Side-chain replacements in an antibody Fv against a DUF4351 domain

The surface covered by this Fv was a mostly helical face of a DUF4351 domain-containing protein from Cyanophyceae. It had a basic stretch on one side, an acidic one on the other, and a short loop and some hydrophobic side chains between them. Nothing here was measured: the structures and binding outcomes are all computed predictions.

Target: MSEIELALNLASQANMTIEEFEVIDRRGMILQDEKGRLAYAEQKGVNRLIMRLLKKRFGELPIEITSQIEDLSLENLERLGEDVLDFNSIDDLSSWLKGQ

Starting Fv: VH: QVQLVQSGAEVKKPGSSVKVSCKASGGSISTGTISWVRQAPGQGLEWMGWITPSLDSTNYAQKFQGRVIITADESSNTAYMELNSLKSEDTAVYYCAKLPRVKNPDGRSSYELRLDIWGQGTMVTVSS VL: DIVLTQTPLSLPVSLGDQASISCRSSQSLLQSDGNTYLHWYLQKPGQSPKLLIYKVSNRASGVPDRFSGSGSGTDFTLKISRVEAEDLGVYFCSQIDLYMPVTFGAGTKLELK

Structure prediction before any mutation:
């Protein structure tokens, strides 16, 4: 309930009173904290799904592969989820991770 | 230094379940894997499985597949091991142990593939 | 699963003796990354296992020089140059492979004659 509301407030920021600006400035700080929590939750959800897909395709993964997945940004993790459909072996996964 | 503190001893009847907790302090439960290892009286060590909390991903030893559930709760910094359908042969001390993940100079992280930090153990006795 | 076989299972000693414990694996422990994740733990009565030697020959922090590990492939040895009372207990070898199944040897009880 906060991120979209704060984004709309930022869009209108130029036409506001000093008091309104101070509220939006505090909401901007709150939005950054909320975005941080939401990004972590999204990453964990995508991590869970990706790990299930990879294990279904390739079985248990080597720890080196798992560690590389843990290091991925949310953006790259989402790309991995799209690209895994083209993989034929764990070697393809390994090569993909090295290219990141 | 990370420390692992486990829940207290339990006495259980056959057919019931037990859930042992493992709370981390001095570091996050999410920076590595948490393994569960048991030791029957006078016997050796037996690995049961582990969880990688950051990936919400588990790996169970074949012997325990279907009976063990390992979970982690990052908000309480605690891992759990639940063993179902208990039998007398499940009488053992249950340990949690951590496989640490460290950040290398190149910015990537890697596992130290050794169980370095151990909890104090939780005695679970299964008897009629 | 990889099987680790320890010998002897019981090792009676006098204080000051040299002690030697063998761990043999059912297959080579050399991993594709060039490492061998063979470790030794000491478990004293009533305590959890404590890491003693990691990756064949590296002493964990606080472990005295009298402990040394060696070996390669399938054959590994832990040596204690001069046994002290605090060294008594059960020694386990352990391995972790890159797919992370963990196995342990059955243990060697170091005890006074």
């Amino acid at each position: 309930m906060s991120e979209i509301e704060l984004a709309l407030n930022l869009a209108s920021q130029a036409n506001m009173t000093i008091e309104e600006f101070e509220v939006i400035d505090r909401r901007g700080m709150i939005l950054q904290d909320e975005k941080g929590r939401l990004a972590y939750a999204e990453q964990k959800g995508v991590n869970r799904l990706i790990m299930r897909l990879l294990k279904k395709r390739f079985g248990e993964l080597p720890i080196e592969i798992t560690s590389q997945i843990e290091d991925l940004s949310l953006e790259n993790l989402e790309r991995l989820g799209e690209d895994v459909l083209d993989f034929n072996s764990i070697d393809d996964l390994s090569s993909w991770l090295k290219g990141q | 230094q990370v420390q692992l503190v486990q829940s207290g001893a339990e006495v259980k009847k056959p057919g019931s379940s037990v859930k042992v907790s493992c709370k981390a302090s001095g570091g996050s439960i999410s920076t590595g894997t948490i393994s569960w290892v048991r030791q029957a009286p006078g016997q050796g060590l037996e690995w049961m499985g582990w969880i990688t909390p950051s990936l919400d991903s588990t790996n169970y030893a074949q012997k325990f597949q279907g009976r063990v559930i390992i979970t982690a709760d990052e908000s309480s910094n605690t891992a759990y091991m639940e063993l179902n359908s208990l039998k007398s042969e499940d009488t053992a001390v249950y340990y949690c142990a951590k496989l640490p993940r460290v950040k290398n100079p190149d910015g990537r992280s890697s596992y130290e593939l050794r169980l370095d930090i151990w909890g104090q153990g939780t005695m679970v006795t299964v008897s009629s | 699963d990889i099987v680790l076989t320890q010998t002897p299972l019981s090792l009676p000693v006098s204080l000051g003796d040299q002690a030697s414990i063998s761990c043999r694996s059912s297959q080579s422990l050399l991993q594709s990354d060039g490492n061998t994740y063979l470790h030794w733990y000491l478990q004293k009565p009533g305590q959890s296992p404590k890491l003693l030697i990691y990756k064949v020959s590296n002493r964990a922090s606080g472990v005295p020089d009298r402990f040394s590990g060696s070996g390669s492939g399938t054959d590994f040895t832990l040596k204690i140059s001069r046994v002290e009372a605090e060294d008594l207990g059960v020694y386990f070898c352990s391995q972790i492979d890159l797919y992370m199944p963990v196995t342990f040897g059955a243990g060697t009880k170091l005890e006074l004659k």

Binder residues carry HC (heavy chain) or LC (light chain), and residues without a prefix belong to the target. Numbering runs sequentially along each chain and follows no antibody scheme. Each variant was built on and compared with the baseline, the best design up to that point.

1. HC Y111Q + LC L98I. In CDR-H3, HC Y111 lay against I63, S67 and E70 and hydrogen-bonded to E70, while LC L98 in CDR-L3 bonded to I63 backbone to backbone. It would seem that the pair left predicted affinity lower. The glutamine still reached I63 and made a backbone hydrogen bond with S67 but lost E70, and the isoleucine lost the bond to I63. Either loss could have loosened the interface.

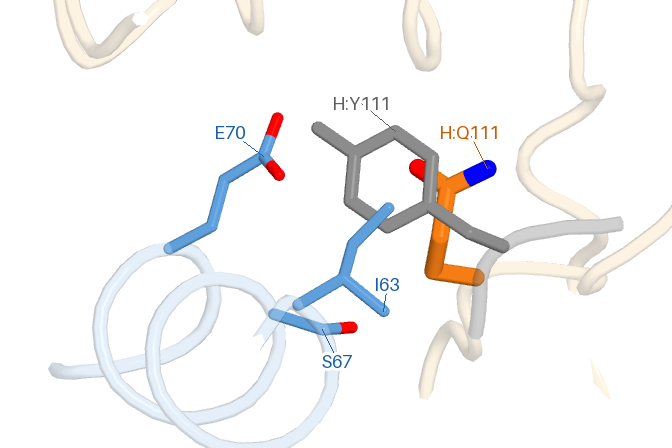
HC Y111Q beside I63, S67 and E70, with the old side chain gray, the new one orange and target residues blue. Only one of the repeated predictions is pictured each time, with dashes for its possible hydrogen bonds; the text follows the consensus of the predictions, so the two can differ.

2. HC S109Y + HC Y111F. The backbone of HC S109 hydrogen-bonded to S67 and D71, close to where HC Y111 met E70. With both replacements, predicted engagement was severely impaired. No reliable bound structure emerged. Phenylalanine lacks the hydroxyl that can bond to E70, and a tyrosine at HC 109 may have crowded the helix.

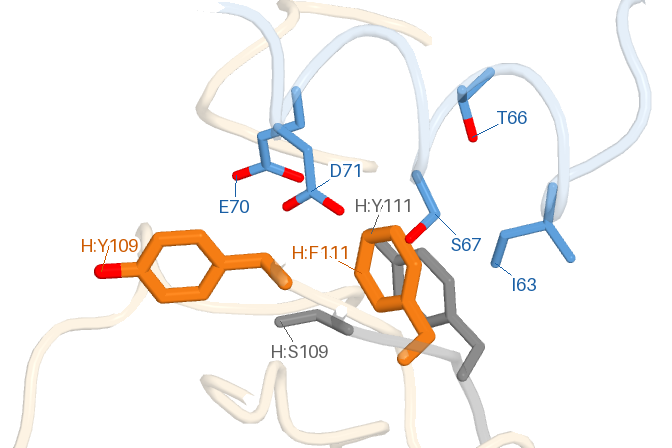
HC Y111F and HC S109Y with I63, T66, S67, E70 and D71.

3. HC T52E + HC L55G. In CDR-H2, HC T52 only grazed E70, and HC L55 rested on N47, M51 and E70. Introducing these replacements sharply lowered predicted affinity. The complex could not be modelled with confidence. A new carboxylate beside E70 would plausibly be repelled, and glycine may have made the loop too flexible.

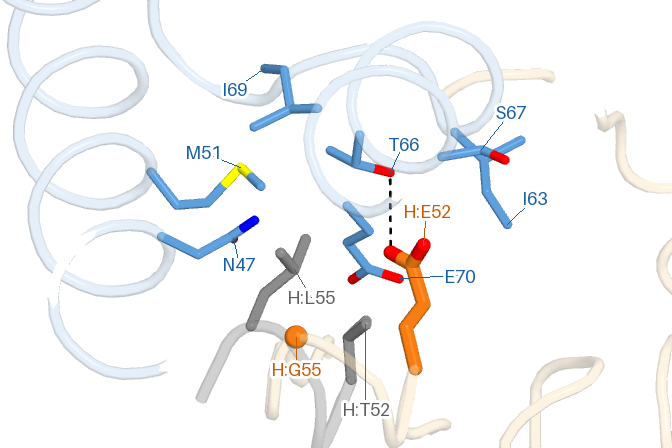
HC L55G and HC T52E among N47, M51, I63, T66, S67, I69 and E70.

4. HC S54A + HC Y111R. HC S54 hydrogen-bonded to E70 and, through its backbone, to N47, while HC Y111 spanned I63, S67 and E70. All told, this variant was predicted to bind far more weakly. Its placement was uncertain. Both replacements removed a hydroxyl near E70, and arginine's favorable charge apparently could not compensate.

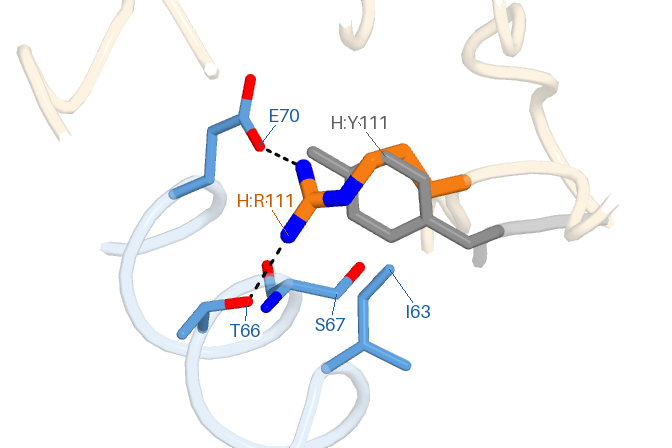
HC Y111R next to I63, T66, S67 and E70.

5. HC L99I + LC D33N. Neither HC L99 in CDR-H3 nor LC D33 in CDR-L1 had a steady contact with the target. The binder with this pair was predicted to outbind the baseline, and both replacements were carried forward. LC N33 touched and hydrogen-bonded to E64, while HC I99 stayed out of contact and HC P53 lost its backbone bond to K44. Trading an acid for a neutral hydrogen-bond donor probably suited the nearby glutamate, though the isoleucine may have contributed indirectly.

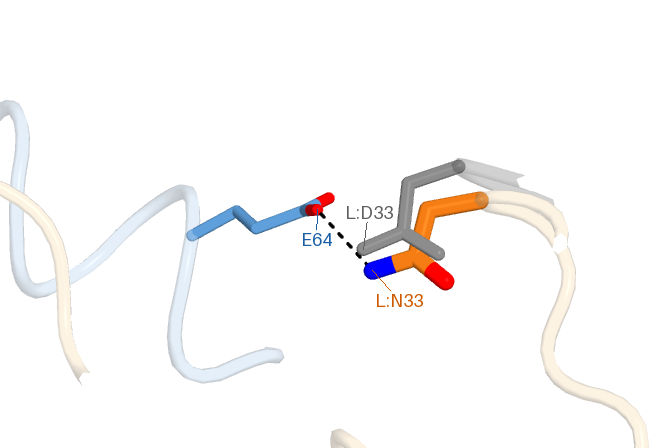
LC D33N and the target's E64.

6. HC R101K + HC S110T. In CDR-H3, HC R101 formed salt bridges with E70 and D71 and hydrogen-bonded to both the backbone and side chain of S67, which HC S110 just brushed. Introduced into this binder, the pair was a predicted setback for binding. Lysine kept the salt bridges and the bond to the S67 backbone but missed its side chain, and threonine remained peripheral. Arginine's branched head can donate hydrogen bonds in more directions, so charge alone may not have been enough.

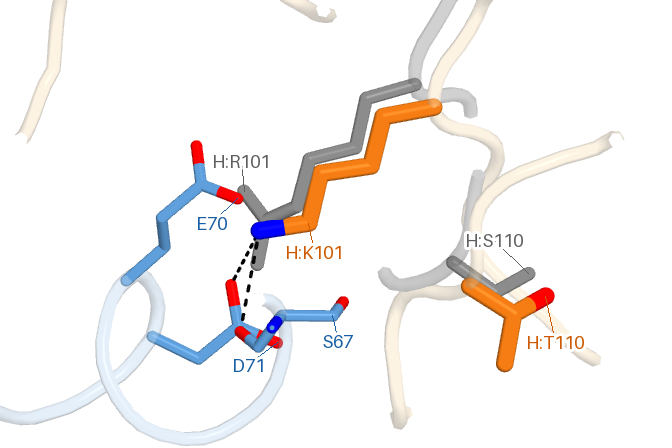
HC R101K and HC S110T near S67, E70 and D71.

7. HC S110M + HC Y111G. HC S110 sat at the edge of S67, while HC Y111 covered I63, S67 and E70. It would seem that these replacements left predicted affinity much lower. There was no trustworthy bound arrangement to inspect. Glycine removed both ring and hydroxyl, which seems a likelier cause than the methionine.

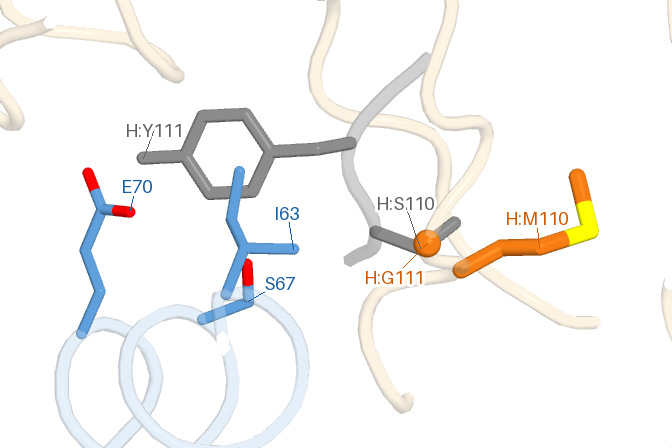
HC Y111G and HC S110M with I63, S67 and E70.

8. HC Y111F + LC Y99I. HC Y111 hydrogen-bonded to E70, and LC Y99 in CDR-L3 lay along the target loop of E60, L61 and P62. Once the binder took on both, its expected engagement was badly impaired. The modelled complex was unreliable. As in variant 2, the ring at HC 111 remained without its hydroxyl, which hinted that the E70 bond mattered, although the partner replacement could have been responsible each time.

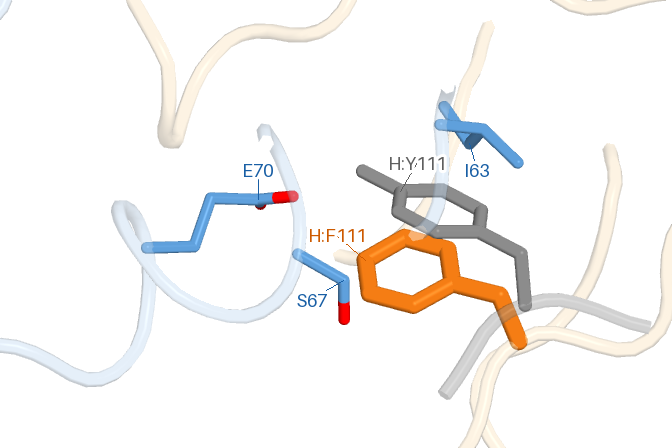
HC Y111F, laid onto the earlier design's pose, with I63, S67 and E70.

9. LC L98F + LC Y99D. LC L98 held the main-chain bond to I63, and LC Y99 covered E60, L61 and P62. Introducing this pair greatly lowered predicted affinity. Phenylalanine kept the bond and leaned on E64, but aspartate only skimmed P62, and LC N33 lost its hydrogen bond to E64. A short acid was probably a poor substitute for a broad ring, especially near E60.

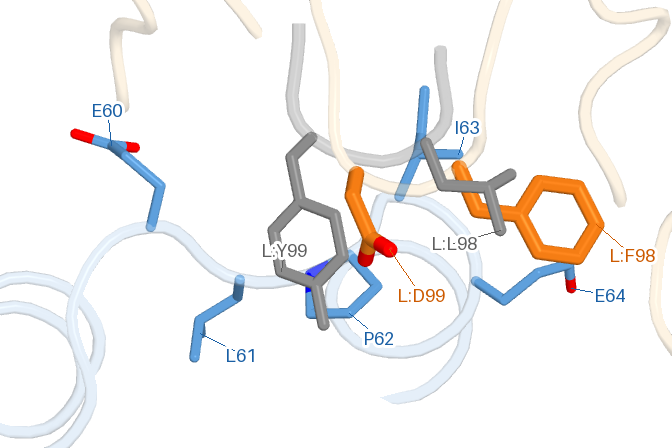
LC L98F and LC Y99D along E60, L61, P62, I63 and E64.

10. HC D56G + HC T58A + LC L98E. In CDR-H2, HC D56 lay against K44 and R48, forming a salt bridge with R48. HC T58 and LC L98 bonded through their backbones to K55 and I63, respectively. All told, the variant was predicted to bind more weakly. The backbone bonds survived, but glycine gave up the salt bridge and hardly reached R48. That loss was a plausible cause, as was the new acid near E64.

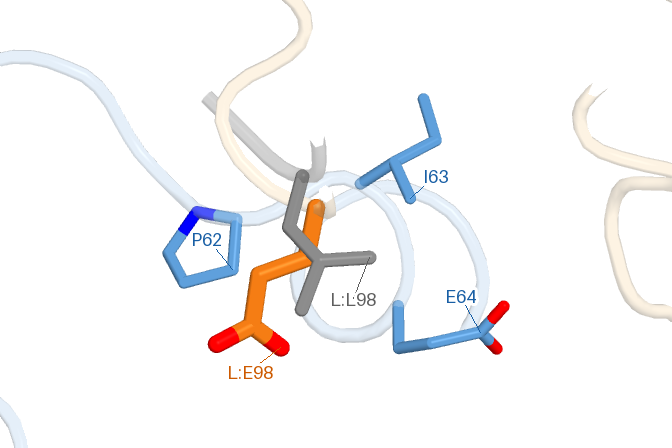
LC L98E beside P62, I63 and E64.

11. HC Y111T + LC L98P + LC Y99V. The tyrosines had covered I63, S67 and E70 (HC Y111) and E60 through P62 (LC Y99), while LC L98 bonded to the I63 backbone. The binder with all three was predicted to fall far short of the baseline. Proline preserved that bond, but valine lost L61, and threonine reached I63 and S67 without touching E70. HC S109 also lost its bond to S67. The smaller side chains probably could not span what the rings had.

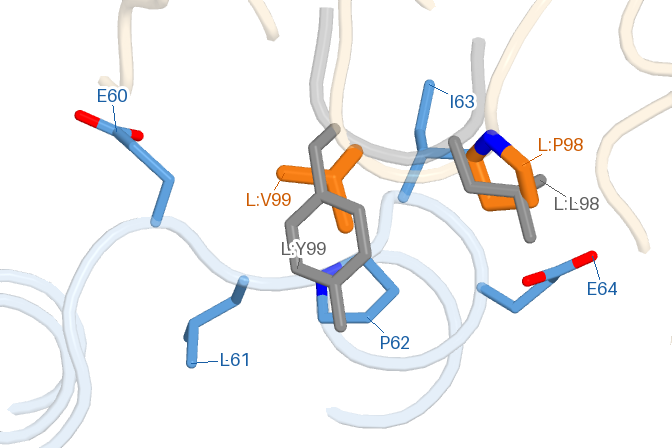
LC Y99V and LC L98P against E60, L61, P62, I63 and E64.

12. HC T33A + HC S57N + HC R108K. HC T33 in CDR-H1 had no steady target contact, HC S57 in CDR-H2 hydrogen-bonded to K55, and HC R108 in CDR-H3 brushed Q68, D71 and the target's C-terminal end. Introduced together, they were a predicted improvement for binding and joined the baseline. Asparagine kept the K55 bond and also settled against M51, and HC P53 regained its bond to K44. Alanine made no steady contact, and lysine only grazed D71. The longer polar side chain at HC 57 may have helped, but its effect was not isolated.

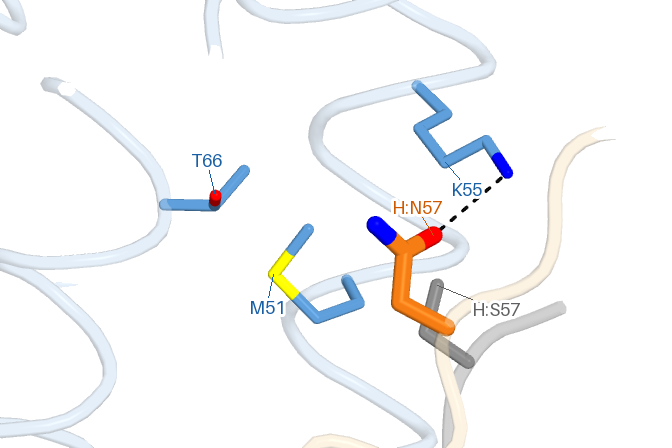
HC S57N with M51, K55 and T66.

13. HC L55F + HC N57W. HC L55 nestled against N47, M51, T66 and E70, while HC N57 touched M51 and bonded to K55. It would seem that the pair left predicted affinity lower. Phenylalanine lay against K44, N47 and E70, and tryptophan covered M51 and T66 without bonding to K55. HC P53 and HC S54 also lost their hydrogen bonds to the target, suggesting that the bulky rings displaced CDR-H2.

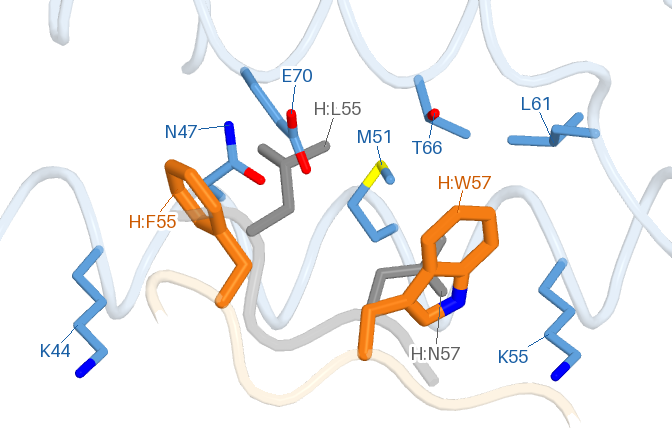
HC L55F and HC N57W among K44, N47, M51, K55, L61, T66 and E70.

14. LC N33Y + LC L98A. LC N33 hydrogen-bonded to E64, and LC L98 to the backbone of I63. With these replacements, predicted engagement was impaired. Alanine retained the main-chain bond, whereas tyrosine found no steady contact. Losing E64 would fit the result of variant 5, though the smaller side chain at LC 98 may also have had a cost.

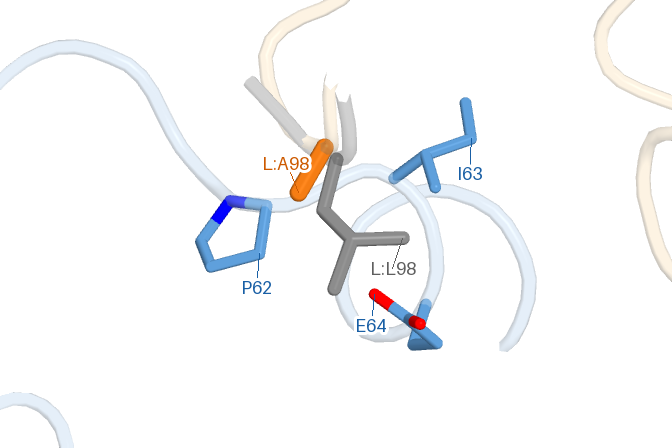
LC L98A near P62, I63 and E64.

15. HC S109D + LC L98Y. Both original residues bonded through their backbones, HC S109 to S67 and D71, and LC L98 to I63. Introducing the pair lowered predicted affinity drastically. No dependable complex was obtained. Aspartate would have brought negative charge close to D71, and both it and the tyrosine of variant 2 outgrew a serine that sat tight against the helix. LC Y98 may have added crowding of its own.

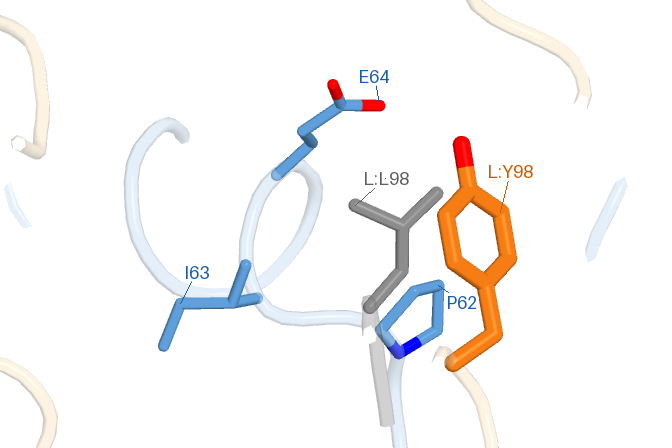
LC L98Y, laid onto the earlier design's pose, with P62, I63 and E64.

16. HC L55S + LC P101R. HC L55 contacted N47, M51, T66 and E70, while LC P101 in CDR-L3 had no steady target contact. All told, the variant was predicted to bind more strongly, and it became the baseline. HC S55 and HC T52 now hydrogen-bonded to E70, while HC S54 lost its bonds to E70 and N47. HC D56 added a salt bridge with K44. A small hydroxyl side chain probably let CDR-H2 settle better around E70, something neither glycine nor phenylalanine could offer. LC R101 made no steady contact, so the contacts did not explain any part it played.

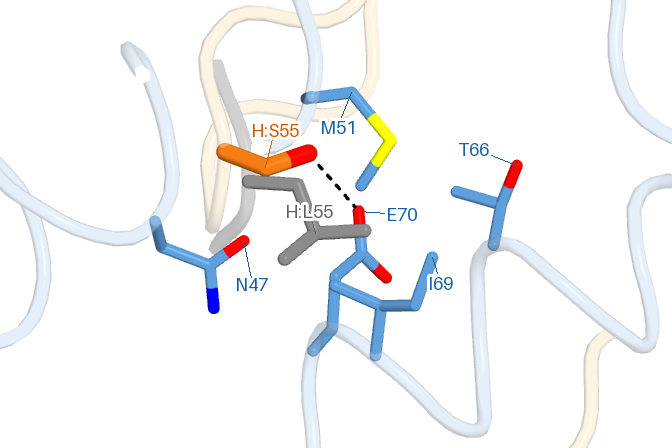
HC L55S with N47, M51, T66, I69 and E70.

Variant 16 was the best design overall and was predicted to bind far better than the starting Fv, with a confidently modelled interface. It carried HC T33A + L55S + S57N + L99I + R108K and LC D33N + P101R.

Final Fv: VH: QVQLVQSGAEVKKPGSSVKVSCKASGGSISTGAISWVRQAPGQGLEWMGWITPSSDNTNYAQKFQGRVIITADESSNTAYMELNSLKSEDTAVYYCAKIPRVKNPDGKSSYELRLDIWGQGTMVTVSS VL: DIVLTQTPLSLPVSLGDQASISCRSSQSLLQSNGNTYLHWYLQKPGQSPKLLIYKVSNRASGVPDRFSGSGSGTDFTLKISRVEAEDLGVYFCSQIDLYMRVTFGAGTKLELK

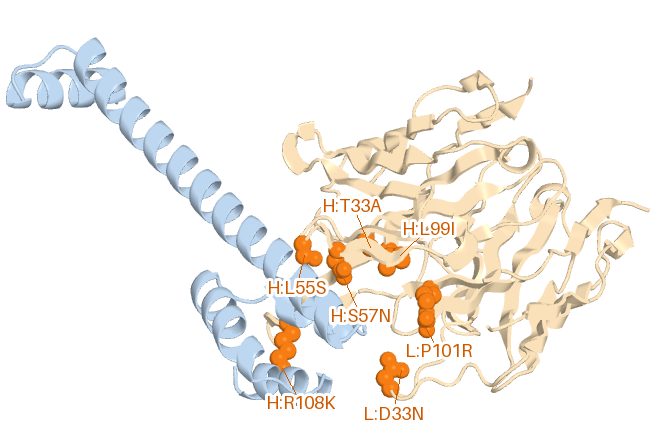
The whole final complex, with the target pale blue, the binder pale orange and side chains that differ from the start as orange spheres.

Because replacements always came in groups, the preferences at single positions remain inferences. On the acidic side, the predictions favored hydroxyls at HC 52, 55 and 111 around E70, with HC R101 bridging E70 and D71 and a small HC S109 against S67 and D71. Every variant that replaced HC Y111 fared worse. On the basic side, they favored acids, with HC D56 facing K44 and R48 and framework HC E74 facing K44 and Y40, plus an asparagine at HC 57 for M51 and K55.

In the middle, the favored arrangement had HC Y111, HC L113 and LC M100 covering I63, LC L98 bonding to its backbone, and the ring of LC Y99 lying along E60 through P62. A neutral asparagine looked preferable at LC 33, although its E64 contact was not a steady feature of the final model. The predictions argued against new acids near E60, E64, E70 or D71, bulky rings at HC 55 and 57, and shrinking either interface tyrosine.